The target is a LytTR family transcriptional regulator from Eisenbergiella, and the sequence used here may represent just one of its domains. The binding site is a largely polar surface, rich in arginine and lysine, formed by helices and the adjoining strands and loops.

Target sequence: MRVELKIDPACQEPCAVINAARLTPNLQAAISLLEKEGEKNVFPAQRDGKTYLIEPDAIEIIRTEGRELALYDRQKRRFLLNRPLYELEKQLGKNFVRISKSALVSIRRISHVEASFNGTMELVMKNGVEEVITRSYRQQFKQRLGV

Starting design, a 94-residue minibinder: NEEEEEEIEEIEPFIGAMEEAFEDYKKGKLTEDEVMELLREGEDFDNPSIKTKARELKLYLKRFGGNPPSQEELYEVLKALYDAVKEELEKLQQ

Folding the sequences together gives this model.
Amino acid sequence: MRVELKIDPACQEPCAVINAARLTPNLQAAISLLEKEGEKNVFPAQRDGKTYLIEPDAIEIIRTEGRELALYDRQKRRFLLNRPLYELEKQLGKNFVRISKSALVSIRRISHVEASFNGTMELVMKNGVEEVITRSYRQQFKQRLGV
Amino acid sequence: NEEEEEEIEEIEPFIGAMEEAFEDYKKGKLTEDEVMELLREGEDFDNPSIKTKARELKLYLKRFGGNPPSQEELYEVLKALYDAVKEELEKLQQ
């Protein structure tokens, strides 16, 4: 199969056309990968009775608050999610790190980390939200961030 | 199933943290604060065996009154928690 790639900085959406006599299993797999490339990784979230489509770059912290799962964005606006934390962790991938059973944070949006007098490790996000890194997640957090 | 895998993924870091605390014990550095931190974390599990055991041990540790617990007493609490959590992990990994 002949494949051509054209990179154009003015292109807003990638496009692919496959000319073939029939659909093969290998072509179907390639189409599936290409369909994911055109799909935005967005997270439906509720605030004030409206549904917003949140992009990963806007997310600072996701945490359990009572029986609700809350998302805080760059402006510290609170949204509710209707999905379990483990699914969100899988979908968000390597740019996010688990800091407890109940909290997941964007690595790029961490402001600073401090150790308190009682040995707890505390984290402050750039939007001002504060959390504790629990002992079970402290080692993997240090490894991910080199601290 | 995925729910069991998620529970295993939550328990494994907790076991690792307790193993680090055992290393602190070997060096004579295990503290009441460290053990209490682990007990509070155990109380936060949804697993009822882990939650109940952590609560029982937390209450036991608080009964030392004004005298701080010894390294051996802290170790016994830590080991009791660890053994209960390991038992739950083994059930999930069958």

All structures and outcomes described here are computed predictions, and none has been measured.

In the starting complex, binder helix 1 runs across the site. Its E6 rests on target Y86, E10 forms salt bridges with target R98 and K101, and P13 lies against target S136. Binder A17, D24, E34, E37 and L38 surround target R135, while binder E41 hydrogen-bonds to the backbone of R135 and S136. Binder F45, in a loop, leans on target K101. Substitutions always refer to the binder, and each candidate is made from and compared with the baseline, the best design up to that point.

E6F yields a binder that is predicted to grip the target about as firmly as the baseline does. Both the glutamate and the phenylalanine at this helix 1 position lie against target Y86, and binder E41 picks up a hydrogen bond to target T134 in the candidate. An aromatic ring might seem a natural partner for tyrosine, but it appears to offer no net advantage over the glutamate side chain. The starting design remains the baseline.

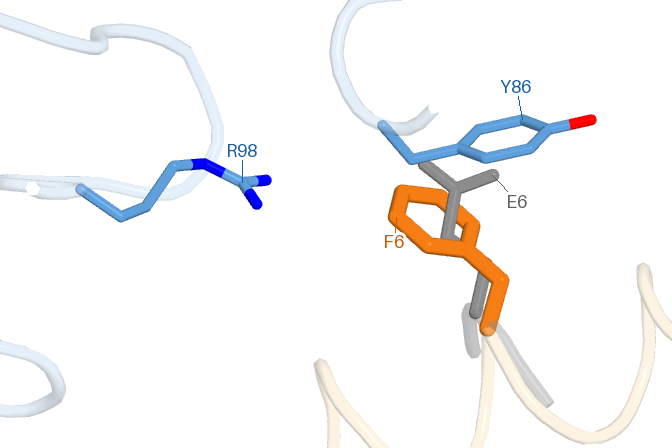
E6F beside target Y86 and R98, with the old side chain in gray, the new one in orange and target residues in blue. Here and below, any dashes link polar atoms that lie close in one sampled model; the description keeps to bonds found in a majority of the models.

Per the model, P13L probably boosts affinity for the target. The proline in helix 1 contacts target S136, whereas the leucine reaches the ring of Y137. Leucine plausibly gives that ring a better nonpolar partner, and it restores the backbone NH that proline lacks, which may regularize the helix. Earlier in the same helix, binder E2 gains a salt bridge with target K90 and E6 gains one with R98, although E6 also comes near the like-charged E89. P13L enters the baseline.

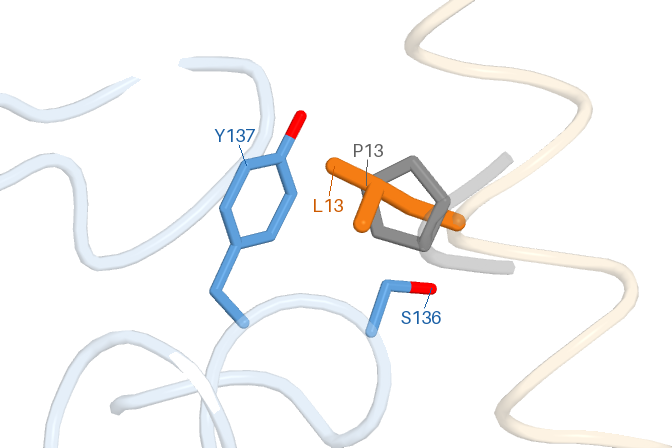
P13L with target S136 and Y137.

When E2R/L13M is modeled, the complex is greatly destabilized. Near the start of helix 1, E2 pairs with target K90 while sitting close to E87. Arginine gives up that salt bridge and puts a positive charge beside the lysine. Methionine at position 13 keeps the contact with target Y137 and adds one with S136. The charge reversal is the more evident liability, but the two substitutions are not tested separately, and the flexible methionine may share the cost. Neither is kept.

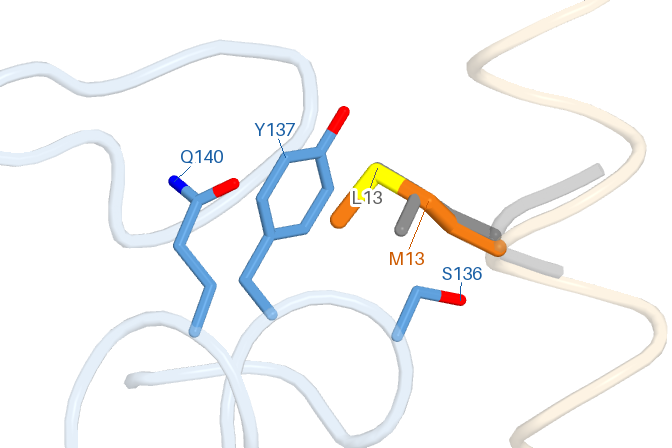
L13M, from the E2R/L13M candidate, with target S136, Y137 and Q140.

When E10R is introduced into the baseline, predicted binding is severely weakened. The glutamate in helix 1 forms a salt bridge with target R98 and lies along K101. Arginine still touches K101, but it loses the bridge and brings a like charge close to the lysine. New interactions elsewhere, between binder D24 and target R135 and between binder D44 and K101, do not compensate. This single substitution suggests that the basic R98/K101 patch needs an acidic partner, and E10 stays.

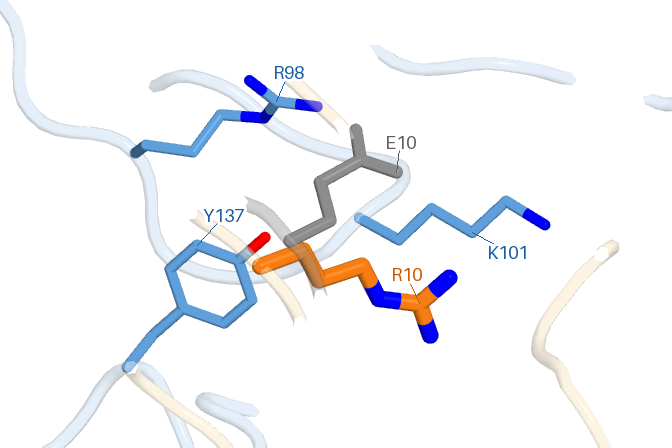
E10R with target R98, K101 and Y137.

E3K gives a binder whose predicted hold on the target is about the same as that of the baseline. Position 3 lies in helix 1 at the margin of the interface, where glutamate and lysine alike only graze target Y86. In contrast to position 10, it has no charged partner on the target, which probably explains why the same kind of charge reversal is tolerated. The baseline is unchanged.

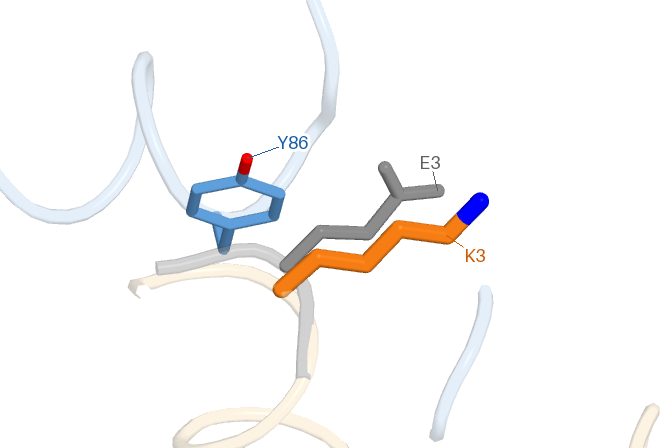
E3K beside target Y86.

According to the model, D33S/F45L probably raises affinity. In helix 2, D33 makes only glancing contact with target N118, whereas the smaller, neutral serine hydrogen-bonds to the backbone of that loop residue. In the binder loop, replacing F45 with leucine gives up most of the contact with target K101. Binder E41 also shifts its packing from target S136 toward R135, and E10 no longer lies along K101, though it forms salt bridges with both R98 and K101. The serine hydrogen bond is a plausible source of the gain, but its contribution cannot be separated from that of the leucine. Both substitutions are carried forward.

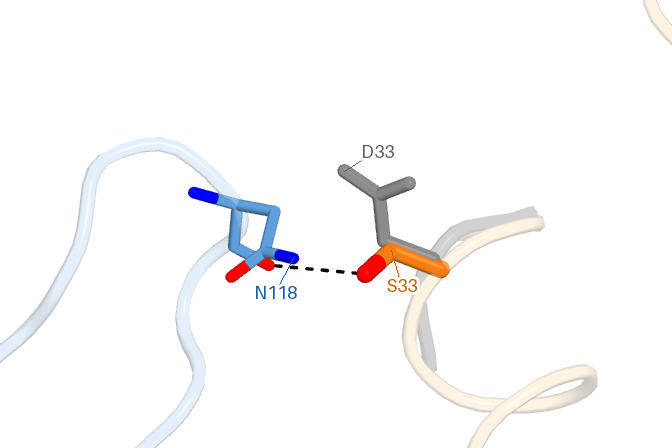
D33S, from the D33S/F45L candidate, with target N118.

Modeling E10K/E41M gives a far less stable complex. No reliable binding arrangement emerges, so the explanation must rest on what the baseline residues do. E10 bridges target R98 and K101, and lysine would probably be repelled there, much as arginine appears to be. E41, in helix 2, lies against target T134 and R135 and hydrogen-bonds to the backbone of R135 and S136 as well as to the S136 side chain. Methionine has a similar reach but cannot replace the carboxylate as an acceptor. Either loss could account for the result, and the candidate is discarded.

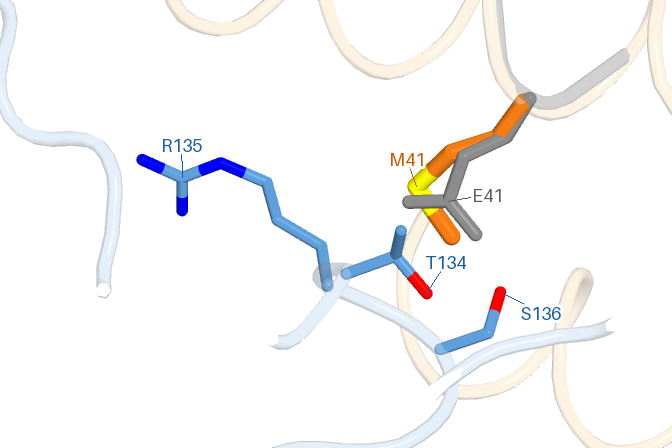
E41M, from the E10K/E41M candidate laid onto the baseline pose, with target T134, R135 and S136.

With L13H in the baseline, binding is predicted to weaken. Histidine retains the leucine's contact with target Y137, touches S136 and adds a hydrogen bond to Q140, so the contacts alone do not explain the decline. One possibility is that the flat, polar ring fits against the tyrosine less well, or costs more to remove from water than its hydrogen bond returns. Leucine is retained.

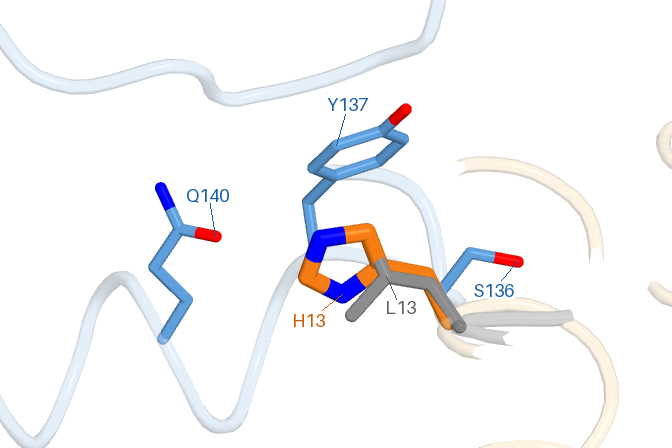
L13H with target S136, Y137 and Q140.

D46W produces a binder expected to hold the target less firmly than the baseline does. In the loop after helix 2, D46 forms a salt bridge with target K101, a residue that the tryptophan only brushes. The effect extends to helix 1, where binder E6 and E10 both lose their salt bridges with target R98 and E6 pairs with K90 instead. A bulky, neutral ring thus seems to remove one charge pair and disturb its neighbors. D46 stays.

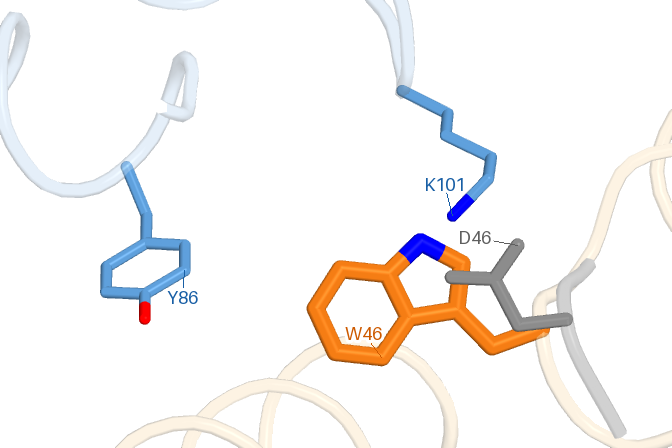
D46W with target Y86 and K101.

In the model, R63S/E76K probably does little to affinity. Position 63 is in helix 3 and position 76 in helix 4, and neither makes a lasting contact with the target before or after substitution. Changes of charge this far from the site appear to matter little, and the pair is not adopted.

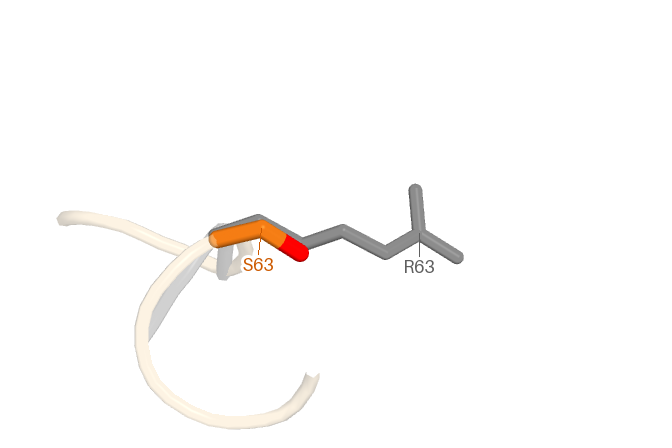
R63S, from the R63S/E76K candidate, with no target residue near enough to be drawn.

When R63S is modeled alone, the complex is essentially unaffected. Serine, like arginine, remains out of steady contact with the target. This result makes it unlikely that the preceding pair concealed two opposing effects, and it suggests that E76K is also close to neutral. The baseline keeps R63.

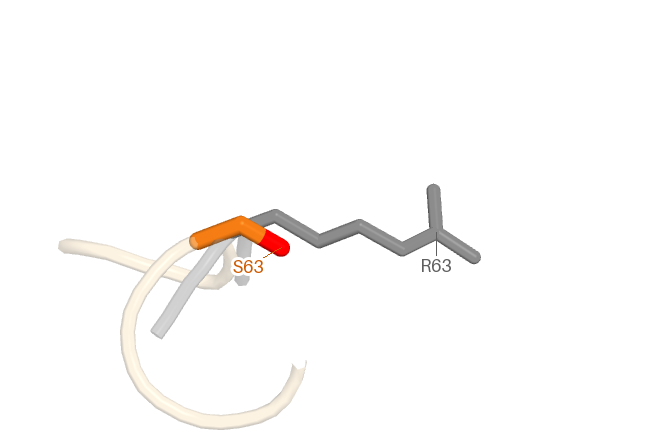
R63S alone, with no target residue within drawing range.

Introducing F14Y/E41M into the baseline sharply weakens predicted binding. F14, in helix 1, has only slight contact with target S136, and tyrosine adds a hydroxyl group to its ring. Methionine again removes the carboxylate through which E41 binds target R135 and S136. The model cannot place this candidate with confidence, so its new contacts are unknown. A second such result with E41M points toward position 41, although harm from the tyrosine cannot be excluded. Both substitutions are dropped.

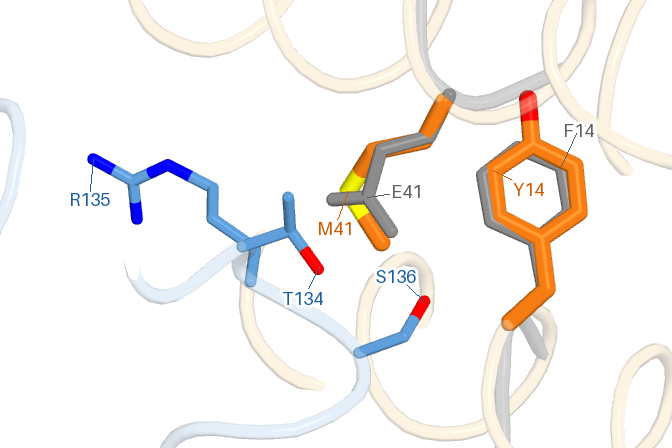
F14Y/E41M laid onto the baseline pose, with target T134, R135 and S136.

A17S yields a binder predicted to grip the target much less firmly than the baseline does. The alanine in helix 1 sits against target R135. Serine keeps this contact, adds a backbone-mediated hydrogen bond with R135 and also touches S136. Around the arginine, the salt bridge from binder E37 is lost and one from D24 appears. These exchanges do not readily explain so large a decline. A hydroxyl group may be poorly accommodated in this close contact, and serine also favors helices less than alanine does. A17 is retained.

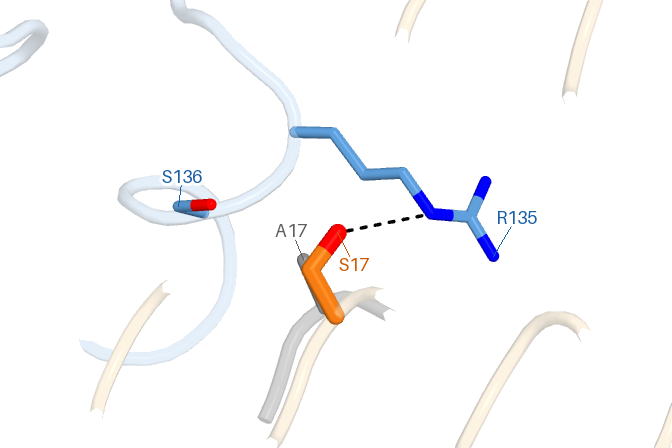
A17S with target R135 and S136.

Per the model, A17S/E41K probably lowers affinity by a wide margin. The binder has no dependable modeled position on the target. Lysine at position 41 cannot accept the hydrogen bonds that glutamate receives from target R135 and S136, and it would add positive charge near the arginine. Because A17S is already very unfavorable alone, however, this candidate says little about the lysine itself. The baseline stands.

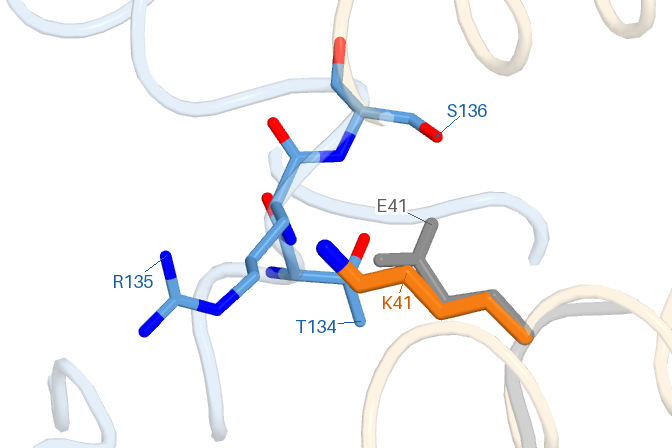
E41K, from the A17S/E41K candidate laid onto the baseline pose, with target T134, R135 and S136.

When E3A/E41R is modeled, the complex is strongly destabilized. Again no convincing arrangement is found. In the current baseline E3 rests on target Y86, a contact that alanine would probably reduce, but this position tolerated lysine in an earlier baseline. The likelier cause is therefore E41R, which puts a large, positive hydrogen-bond donor where the target offers donors of its own next to R135. Neither substitution is kept.

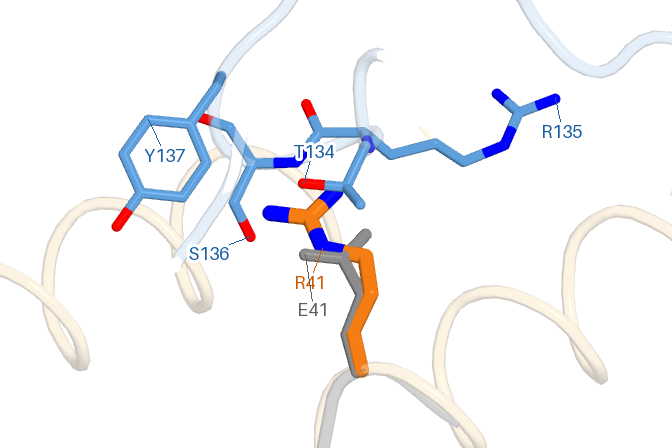
E41R, from the E3A/E41R candidate laid onto the baseline pose, with target T134, R135, S136 and Y137.

When E9K/L57A is introduced into the baseline, predicted binding is improved. E9, in helix 1, has no persistent target contact, while lysine comes just within reach of target E89 and may make the local charge more complementary. Position 57, in helix 3, stays off the interface as either leucine or alanine, so any effect there is presumably indirect. Binder L13 and A17 both gain contact with target S136, whereas the E3 contact with Y86 and the E37 salt bridge with R138 are lost. The gain cannot be assigned to either substitution, and both enter the baseline.

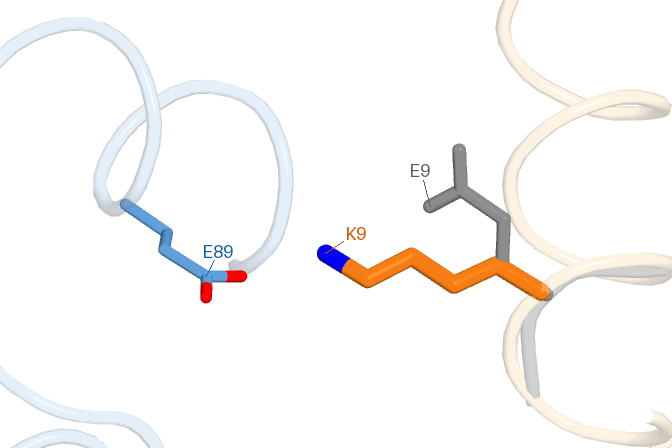
E9K, from the E9K/L57A candidate, beside target E89.

L13P gives a binder whose predicted grip on the target is far weaker than that of the baseline. Leucine now contacts both target S136 and Y137, and proline keeps only S136. Binder E6 also loses its salt bridge with target R98, and A17 loses contact with S136. This largely mirrors the P13L result and supports the inference that leucine both covers the tyrosine and helps seat helix 1. Leucine stays.

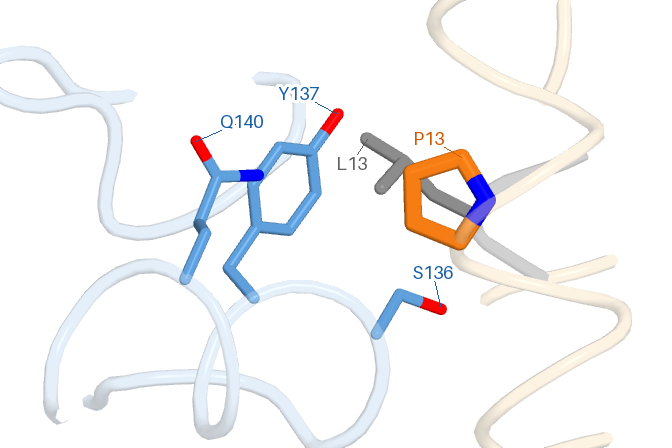
L13P with target S136, Y137 and Q140.

The best design overall carries E9K/P13L/D33S/F45L/L57A. It is predicted to bind far better than the starting design, and its interface is modeled with confidence.

Final design: NEEEEEEIKEIELFIGAMEEAFEDYKKGKLTESEVMELLREGEDLDNPSIKTKAREAKLYLKRFGGNPPSQEELYEVLKALYDAVKEELEKLQQ

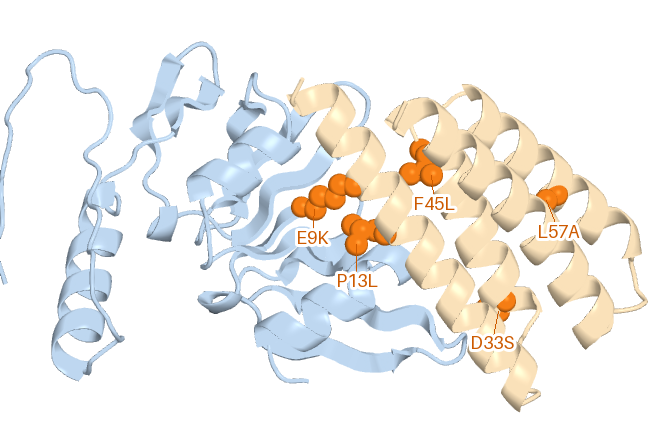
The whole final complex, with the target in pale blue, the binder in pale orange and side chains that differ from the start as orange spheres.

Taken together, the predictions favor a binder that meets this target's basic residues with carboxylates and keeps nonpolar side chains at its close contacts. Binder E10 pairs with target R98 and K101, supported by E6 at R98, D46 at K101 and E2 at K90. Target R135 is enclosed by binder A17, E34, E37 and L38, and E41 hydrogen-bonds along T134 to S136. Every candidate lacking E41 fares far worse, although it is never replaced alone. Position 13 does best with leucine against target Y137, and position 17 with alanine rather than serine. Serine at position 33, bonded to the backbone of target N118, and lysine at position 9, near E89, may help, but each is supported only as part of a pair. Positions 3, 63 and 76 tolerate changes of charge. The predictions disfavor positive charge facing the basic patches, loss of the carboxylate at position 41, tryptophan at position 46, and proline or histidine at position 13. At positions 13 and 17, an added hydrogen bond does not appear to make up for the loss of a well-fitting nonpolar side chain.